# Minibinder mutations against an amidohydrolase

The target was an amidohydrolase from Pseudomonadota.

Target sequence: MIGAHLYPHWFDLPPDHAKYYPFYAKCCELGVPIQMQVGQSMVYAKEQPMRSVGRPILLDGIACDFPELKLIGIHVGIPWTDEMIAMAWKHENVFIGSDAHSPKYWPPAFVNYINSYGQDKVLFGTDFPVLGFKRTMDEVLALGLRADPLRKFLRDNALRVYAIK

Starting binder: SDSPLAISLIISGNRVSVIFYPRPNGRFVPRVRVIDDDDEAVYSSPPAALAALGLEDLLDEPDEDDELTIDEALDLMTRIISRR

Predicted starting complex, target first:
């Protein structure tokens, strides 16, 4: 399994900046999914403050330009979760990663999305199943997800997105 | 986990990640991390497999000549995935 991570905030360049496009093209050609940090940056550095350059809406152009490139917006796109859901809903090749945040802070619309029309789109721990993070599983199970969406969220979606046999 | 640019591979049952750590001057220092199934650095990838990907020198302690611009980091990432 091979995957890439891109954190545009650290480069101070929005994710749709032209400098990334040669890399996107190669990942697309080779079927390498990209975990894209979108949402606000919570990184704190007094000497070098970091701009939040990656709103989820900026994935729209990338997904249009590379329709076979699998893009995973990580951290739920918080605080722009509605944009993140919209991108995952619009684009067959856009997915959502739920890693970084406790489930109790997830917007209710995101929980409903996992449990309904987004059941094929959301991944628990974007390194699953190759190198799993220890998450608060009890909080996930307490969300009351239906059995099939829960299995997809915890396992099946990641296997499919990363082409794990 | 907060790496700005990374690529991960499975080589001989180990996860190998190339991570680009930012410096205050806007450049990046690449490092290779090898993690086994038990989240321990007990196993090394074979030197020949790392050499085929151009990664063997990234296991050493980096120096100032190892710093990359964003263009160089993205080019290295592209070359790595192209060889796999």
């Amino acid at each position: 399994m091979i995957g890439a991570h891109l954190y545009p905030h650290w480069f101070d360049l929005p994710p749709d900046h032209a400098k990334y496009y040669p890399f996107y093209a190669k990942c697309c050609e080779l079927g390498v999914p990209i975990q894209m940090q979108v949402g606000q940056s919570m990184v704190y550095a007094k000497e070098q403050p970091m701009r939040s350059v990656g709103r989820p809406i900026l994935l729209d152009g990338i997904a249009c330009d590379f329709p076979e490139l699998k893009l995973i917006g990580i951290h739920v796109g918080i605080p722009w979760t509605d944009e993140m859901i919209a991108m995952a809903w619009k684009h067959e090749n856009v997915f959502i990663g739920s890693d970084a945040h406790s489930p109790k802070y997830w917007p209710p619309a995101f929980v409903n999305y996992i449990n309904s029309y987004g059941q094929d789109k959301v991944l628990f721990g974007t390194d699953f199943p190759v190198l799993g993070f220890k998450r608060t599983m009890d909080e996930v199970l307490a969300l009351g997800l239906r059995a099939d969406p829960l299995r997809k969220f915890l396992r099946d979606n990641a296997l499919r997105v990363y082409a794990i046999k | 986990s907060d790496s700005p640019l990374a690529i991960s591979l499975i080589i001989s049952g180990n996860r190998v990640s190339v991570i680009f750590y930012p410096r205050p001057n806007g450049r990046f220092v690449p490092r290779v991390r090898v993690i086994d199934d038990d989240d321990e650095a007990v196993y090394s990838s074979p030197p020949a497999a790392l050499a085929a990907l151009g990664l063997e020198d990234l296991l050493d302690e980096p120096d100032e000549d190892d710093e990359l611009t964003i263009d160089e980091a993205l080019d290295l990432m592209t070359r790595i995935i192209s060889r796999r």

All structures and binding outcomes described here were computed, and none was measured.

## Mutant 1: I81V

I81V, in the binder's second helix, ranked about level with the starting design. Ile81 had rested against target Lys26 and Leu30, whereas the shorter valine met Cys27. Either branched hydrophobic side chain seemed to suit this patch. The starting design was retained.

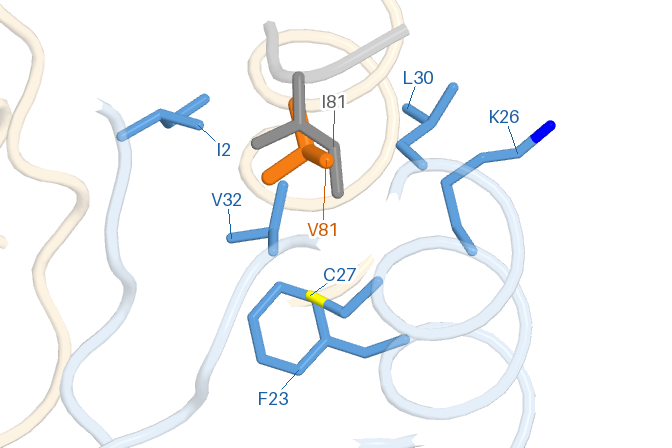
I81V with target Lys26, Cys27 and Leu30, showing the old side chain in gray, the new one in orange and target residues in blue. Throughout, dashed lines are the polar contacts of just the one model drawn; only those that persist from model to model count as bonds in the text.

## Mutant 2: I81Q

I81Q ranked far lower than the starting design and was dropped. The complex could not be modelled reliably, so the new contacts were unknown. A polar amide was probably a poor partner for target Leu30 and the hydrocarbon stem of Lys26.

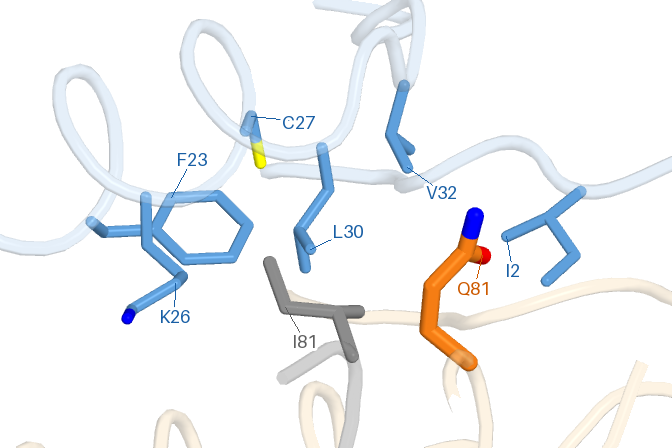
I81Q with target Lys26, Cys27 and Leu30.

## Mutant 3: L74A

The calculation strongly disfavored L74A, also in the second helix. Leu74 had lain against target Lys19 and Tyr20, and the mutant had no dependable binding pose. Alanine was presumably too short to cover that surface, and the leucine stayed.

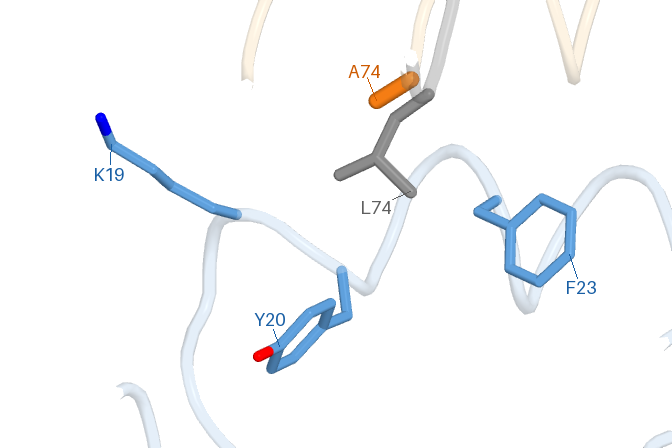
L74A with target Lys19, Tyr20 and Phe23.

## Mutant 4: R15K, F28G, L74W

R15K, F28G and L74W together ranked far below the starting design and were discarded. Binder Arg15, on the second strand, had formed a salt bridge with target Asp127 and touched Leu131. Phe28, on the third strand, had met target Phe11. No trustworthy pose emerged. Lysine's shorter reach, the lost aromatic ring or crowding by tryptophan could each have contributed.

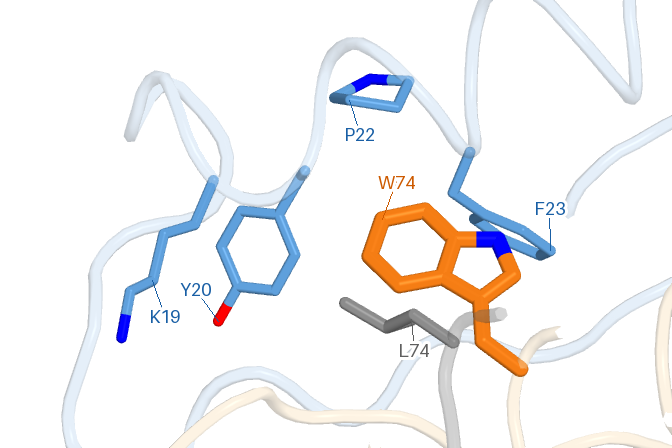
L74W with target Lys19, Tyr20 and Phe23.

## Mutant 5: L5K, S8F, P22V

L5K, S8F and P22V left the ranking essentially unchanged and were not kept. On the binder's first strand, Leu5 had contacted target Leu6 and Phe11, while Lys5 lay against Trp10. Phe8 met target His5 and Tyr7, replacing Ser8's backbone hydrogen bond to Gly3. On the second strand, Val22 only grazed target Trp10, where proline had sat firmly.

The binder shifted, losing backbone bonds to target His5, Tyr7 and Trp10, while its Leu74 reached target Phe11. New side-chain packing may have offset the lost bonds.

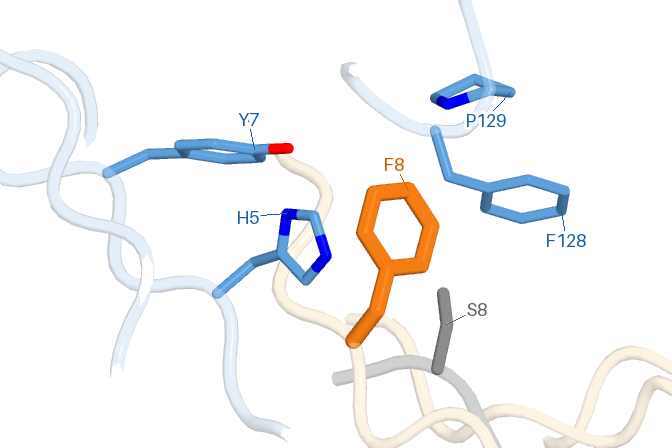
S8F with target His5 and Tyr7, with the old binder superimposed on the new pose.

## Mutant 6: P4L

P4L, on the first strand, ranked alongside the starting design, which was retained. Leucine kept proline's contact with target Trp10 but lost its backbone bond to Tyr7. Binder Asp2 also lost its bond to Trp10. In possible compensation, binder Ile10 bonded to the backbone of target Met1, and Ile7 and Phe28 gained aromatic neighbors.

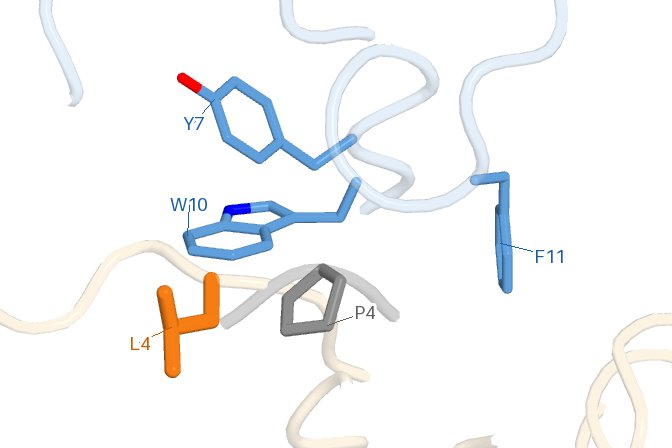
P4L with target Tyr7, Trp10 and Phe11.

## Mutant 7: P4A

P4A ranked higher and became the best design so far. Alanine preserved the backbone bond to target Tyr7 and the Trp10 contact, and added Phe11, although binder Asp2 again lost its bond to Trp10. A methyl group apparently fitted against these rings without disturbing strand pairing, which leucine had not managed.

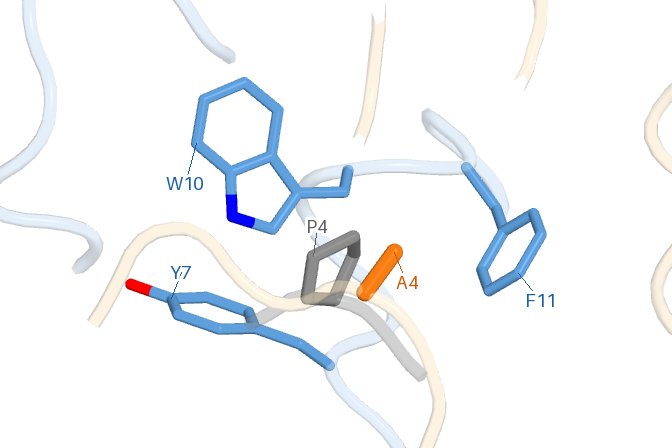
P4A with target Tyr7, Trp10 and Phe11.

## Mutant 8: R33V, T78D

R33V with T78D ranked about the same as the P4A design and was set aside. Position 33, on the third strand, had no persistent target contact with either side chain. In the second helix, Thr78 had leaned on target Lys26, but aspartate only brushed Lys26 and Pro22, forming no salt bridge despite its charge. Binder Leu74 lost target Tyr20, while Ile7 gained target Ala4.

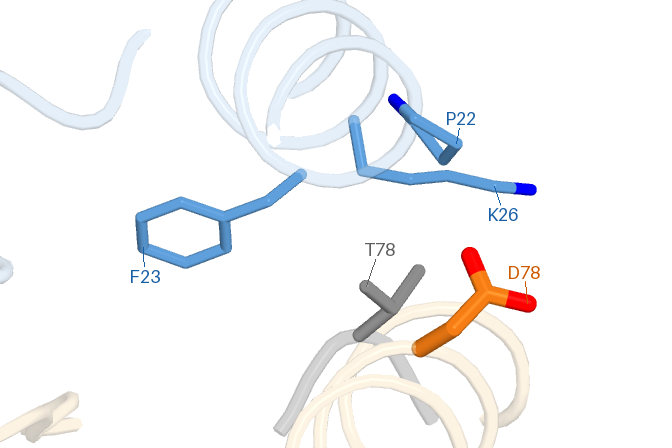
T78D with target Pro22 and Lys26.

## Mutant 9: L5F, F28H, I35F

The combination of L5F, F28H and I35F ranked lower, leaving the P4A design in place. Binder Phe5 met target Leu6, Phe11 and Phe23, just as leucine had. His28 still touched target Phe11, and position 35, on the third strand, remained without a lasting contact. The contacts did not explain the decline, though polar histidine may have suited Phe11 less well.

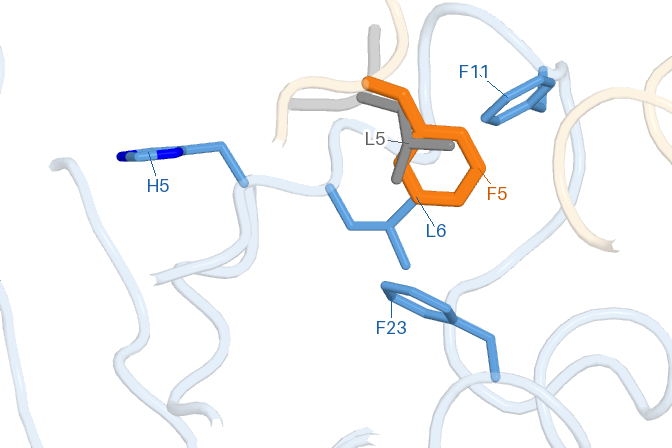
L5F with target Leu6, Phe11 and Phe23.

## Mutant 10: S3E, L9K

S3E with L9K was favored by the calculation and became the best design so far. In the binder's opening loop, Ser3 had only skimmed the target, whereas Glu3 made a backbone hydrogen bond to target His5. On the first strand, Lys9 gave up leucine's contact with target Ile2 and lightly touched Met1.

Binder Ser1 and Ile10 gained backbone bonds to target Trp10 and Met1, respectively, and Arg15 met target Pro129. Better anchoring at both ends of the strand may have helped, but neither mutation was tested alone.

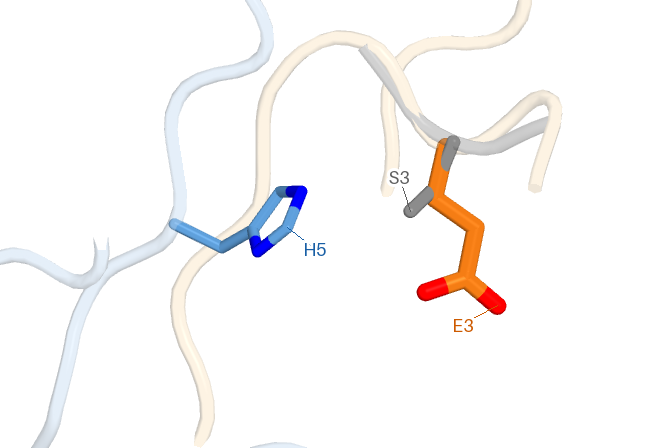
S3E with target His5.

## Mutant 11: D2N, P62L, I70M

D2N, P62L and I70M ranked higher than the best design so far, and all were carried forward. In the binder's loops, Asn2 touched target Trp10 as aspartate had, and position 62 stayed without a regular contact. In the second helix, Ile70 had met only target Phe11, but Met70 also reached Leu13, Lys19 and Tyr20. Binder Leu74 lost Lys19. Methionine's long, flexible side chain offered a plausible explanation, although its effect was not isolated.

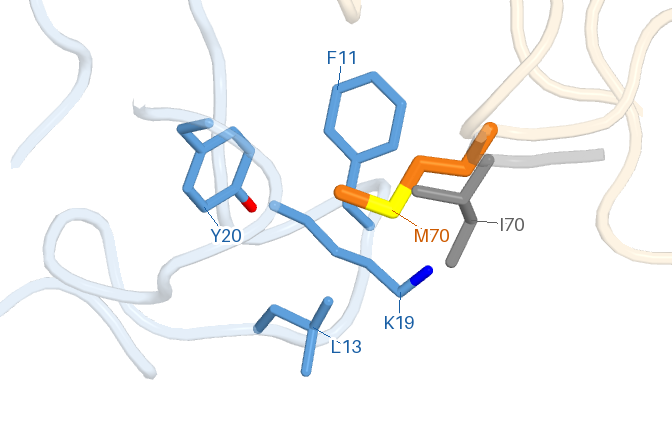
I70M with target Phe11, Leu13, Lys19 and Tyr20.

## Mutant 12: I81V

Repeated on the best design so far, I81V again made little difference to the ranking and was not adopted. Valine kept isoleucine's contacts here, target Phe23 and Lys26, and added Cys27. Binder Leu74 regained target Lys19. This helical position evidently tolerated a slightly smaller hydrophobic group.

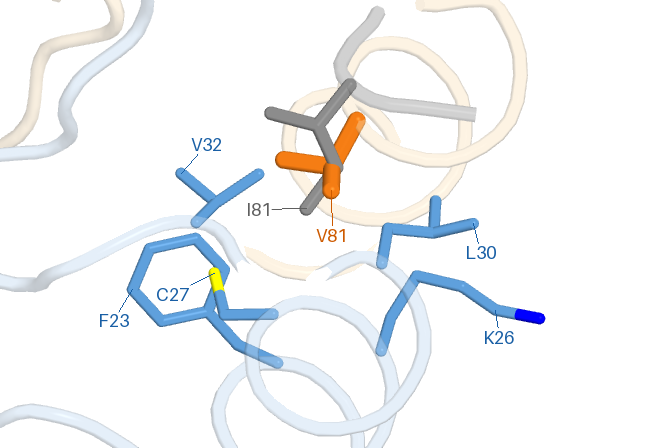
I81V with target Phe23, Lys26 and Cys27.

## Mutant 13: A6S

A6S, on the first strand, was neither favored nor disfavored, so alanine stayed. Both residues bonded to target His5 backbone to backbone, an interaction that needs no particular side chain. Binder Glu3 lost its own bond to His5 without an evident cost.

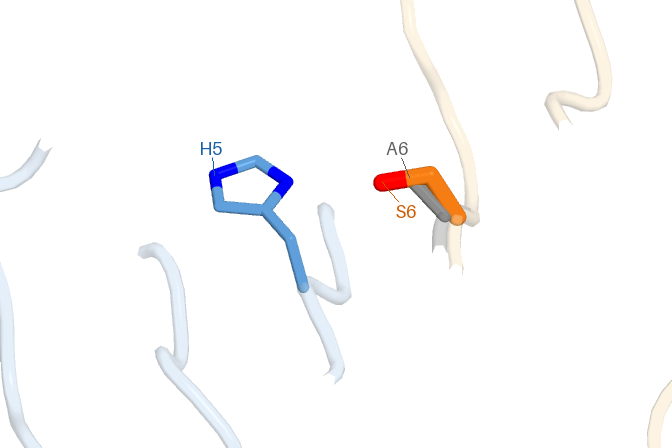
A6S with target His5.

## Mutant 14: R84L

R84L, at the binder's C-terminus, ranked higher and became the best design so far. Arg84 had no stable target contact by this stage, and leucine only grazed target Ile2. Binder Lys9 now lay against Ile2, and Ile81 exchanged target Phe23 for Val32. Replacing a charge near these hydrophobic residues may have let its neighbors settle more closely.

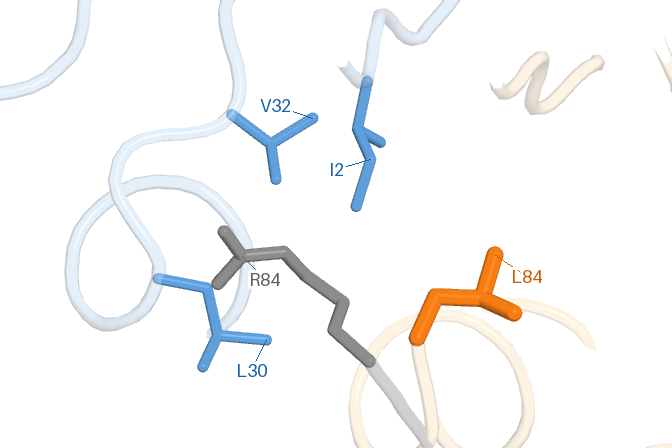
R84L with target Ile2, Leu30 and Val32.

## Mutant 15: S1M, A4E, L5M

S1M, A4E and L5M were disfavored relative to the R84L design and were dropped. At the binder's N-terminus, Met1 lost serine's light contacts with target Tyr7 and Trp10. Glu4 lost alanine's backbone bond to Tyr7 and its packing against Trp10 and Phe11. Met5 kept target Leu6 and Phe11 but traded Phe23 for Tyr7.

Binder Glu3 gained a bond to target Trp10, while Arg15 lost one to Phe128. A carboxylate beside the aromatic patch was a plausible liability, but the mutations were not separated.

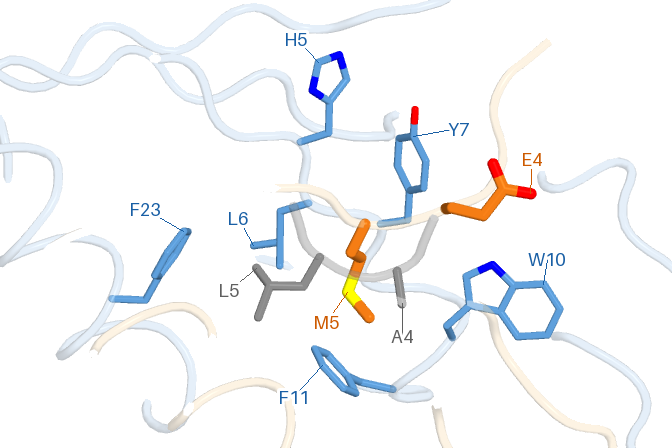
L5M and A4E with target Leu6, Tyr7, Trp10, Phe11 and Phe23.

## The best design overall

The best design carried D2N, S3E, P4A, L9K, P62L, I70M and R84L. It ranked far higher than the start, with a confidently predicted interface.

Final binder: SNEALAISKIISGNRVSVIFYPRPNGRFVPRVRVIDDDDEAVYSSPPAALAALGLEDLLDELDEDDELTMDEALDLMTRIISRL

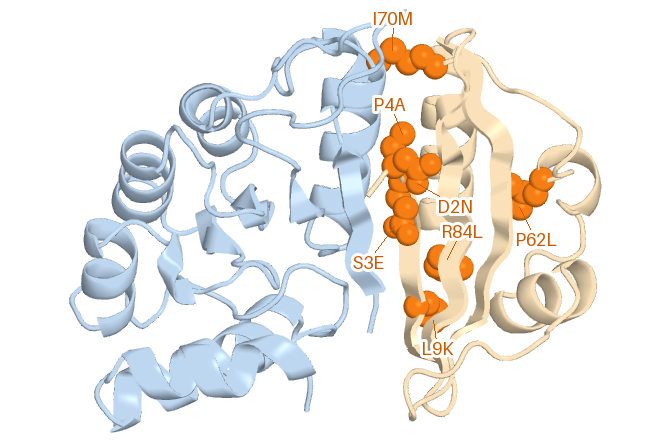
The final complex, with the target in pale blue, the binder in pale orange and side chains that differ from the start as orange spheres.

## What this target wants from a binder

The predictions favored a binder strand paired along the target's N-terminal segment, with binder positions 4, 6, 8 and 10 bonding to the backbone of target Tyr7, His5, Gly3 and Met1. Position 4 did best with a small alanine beside target Trp10 and Phe11, and position 6 accepted alanine or serine. Hydrophobic Leu5, Ile7 and Phe28 covered the neighboring target surface, while Arg15 reached the loop at target Phe128 and Pro129.

The predictions also favored a hydrophobic face on the second helix: Met70 and Leu74 against target Lys19 and Tyr20, Met77 against Phe23, and isoleucine or valine at 81 near Lys26. Leucine was preferred to arginine at 84. The clearest changes to avoid were alanine at 74 and glutamine at 81. Glutamate at 4, tryptophan at 74, and glycine or histidine at 28 were also suspect, but appeared only in disfavored combinations.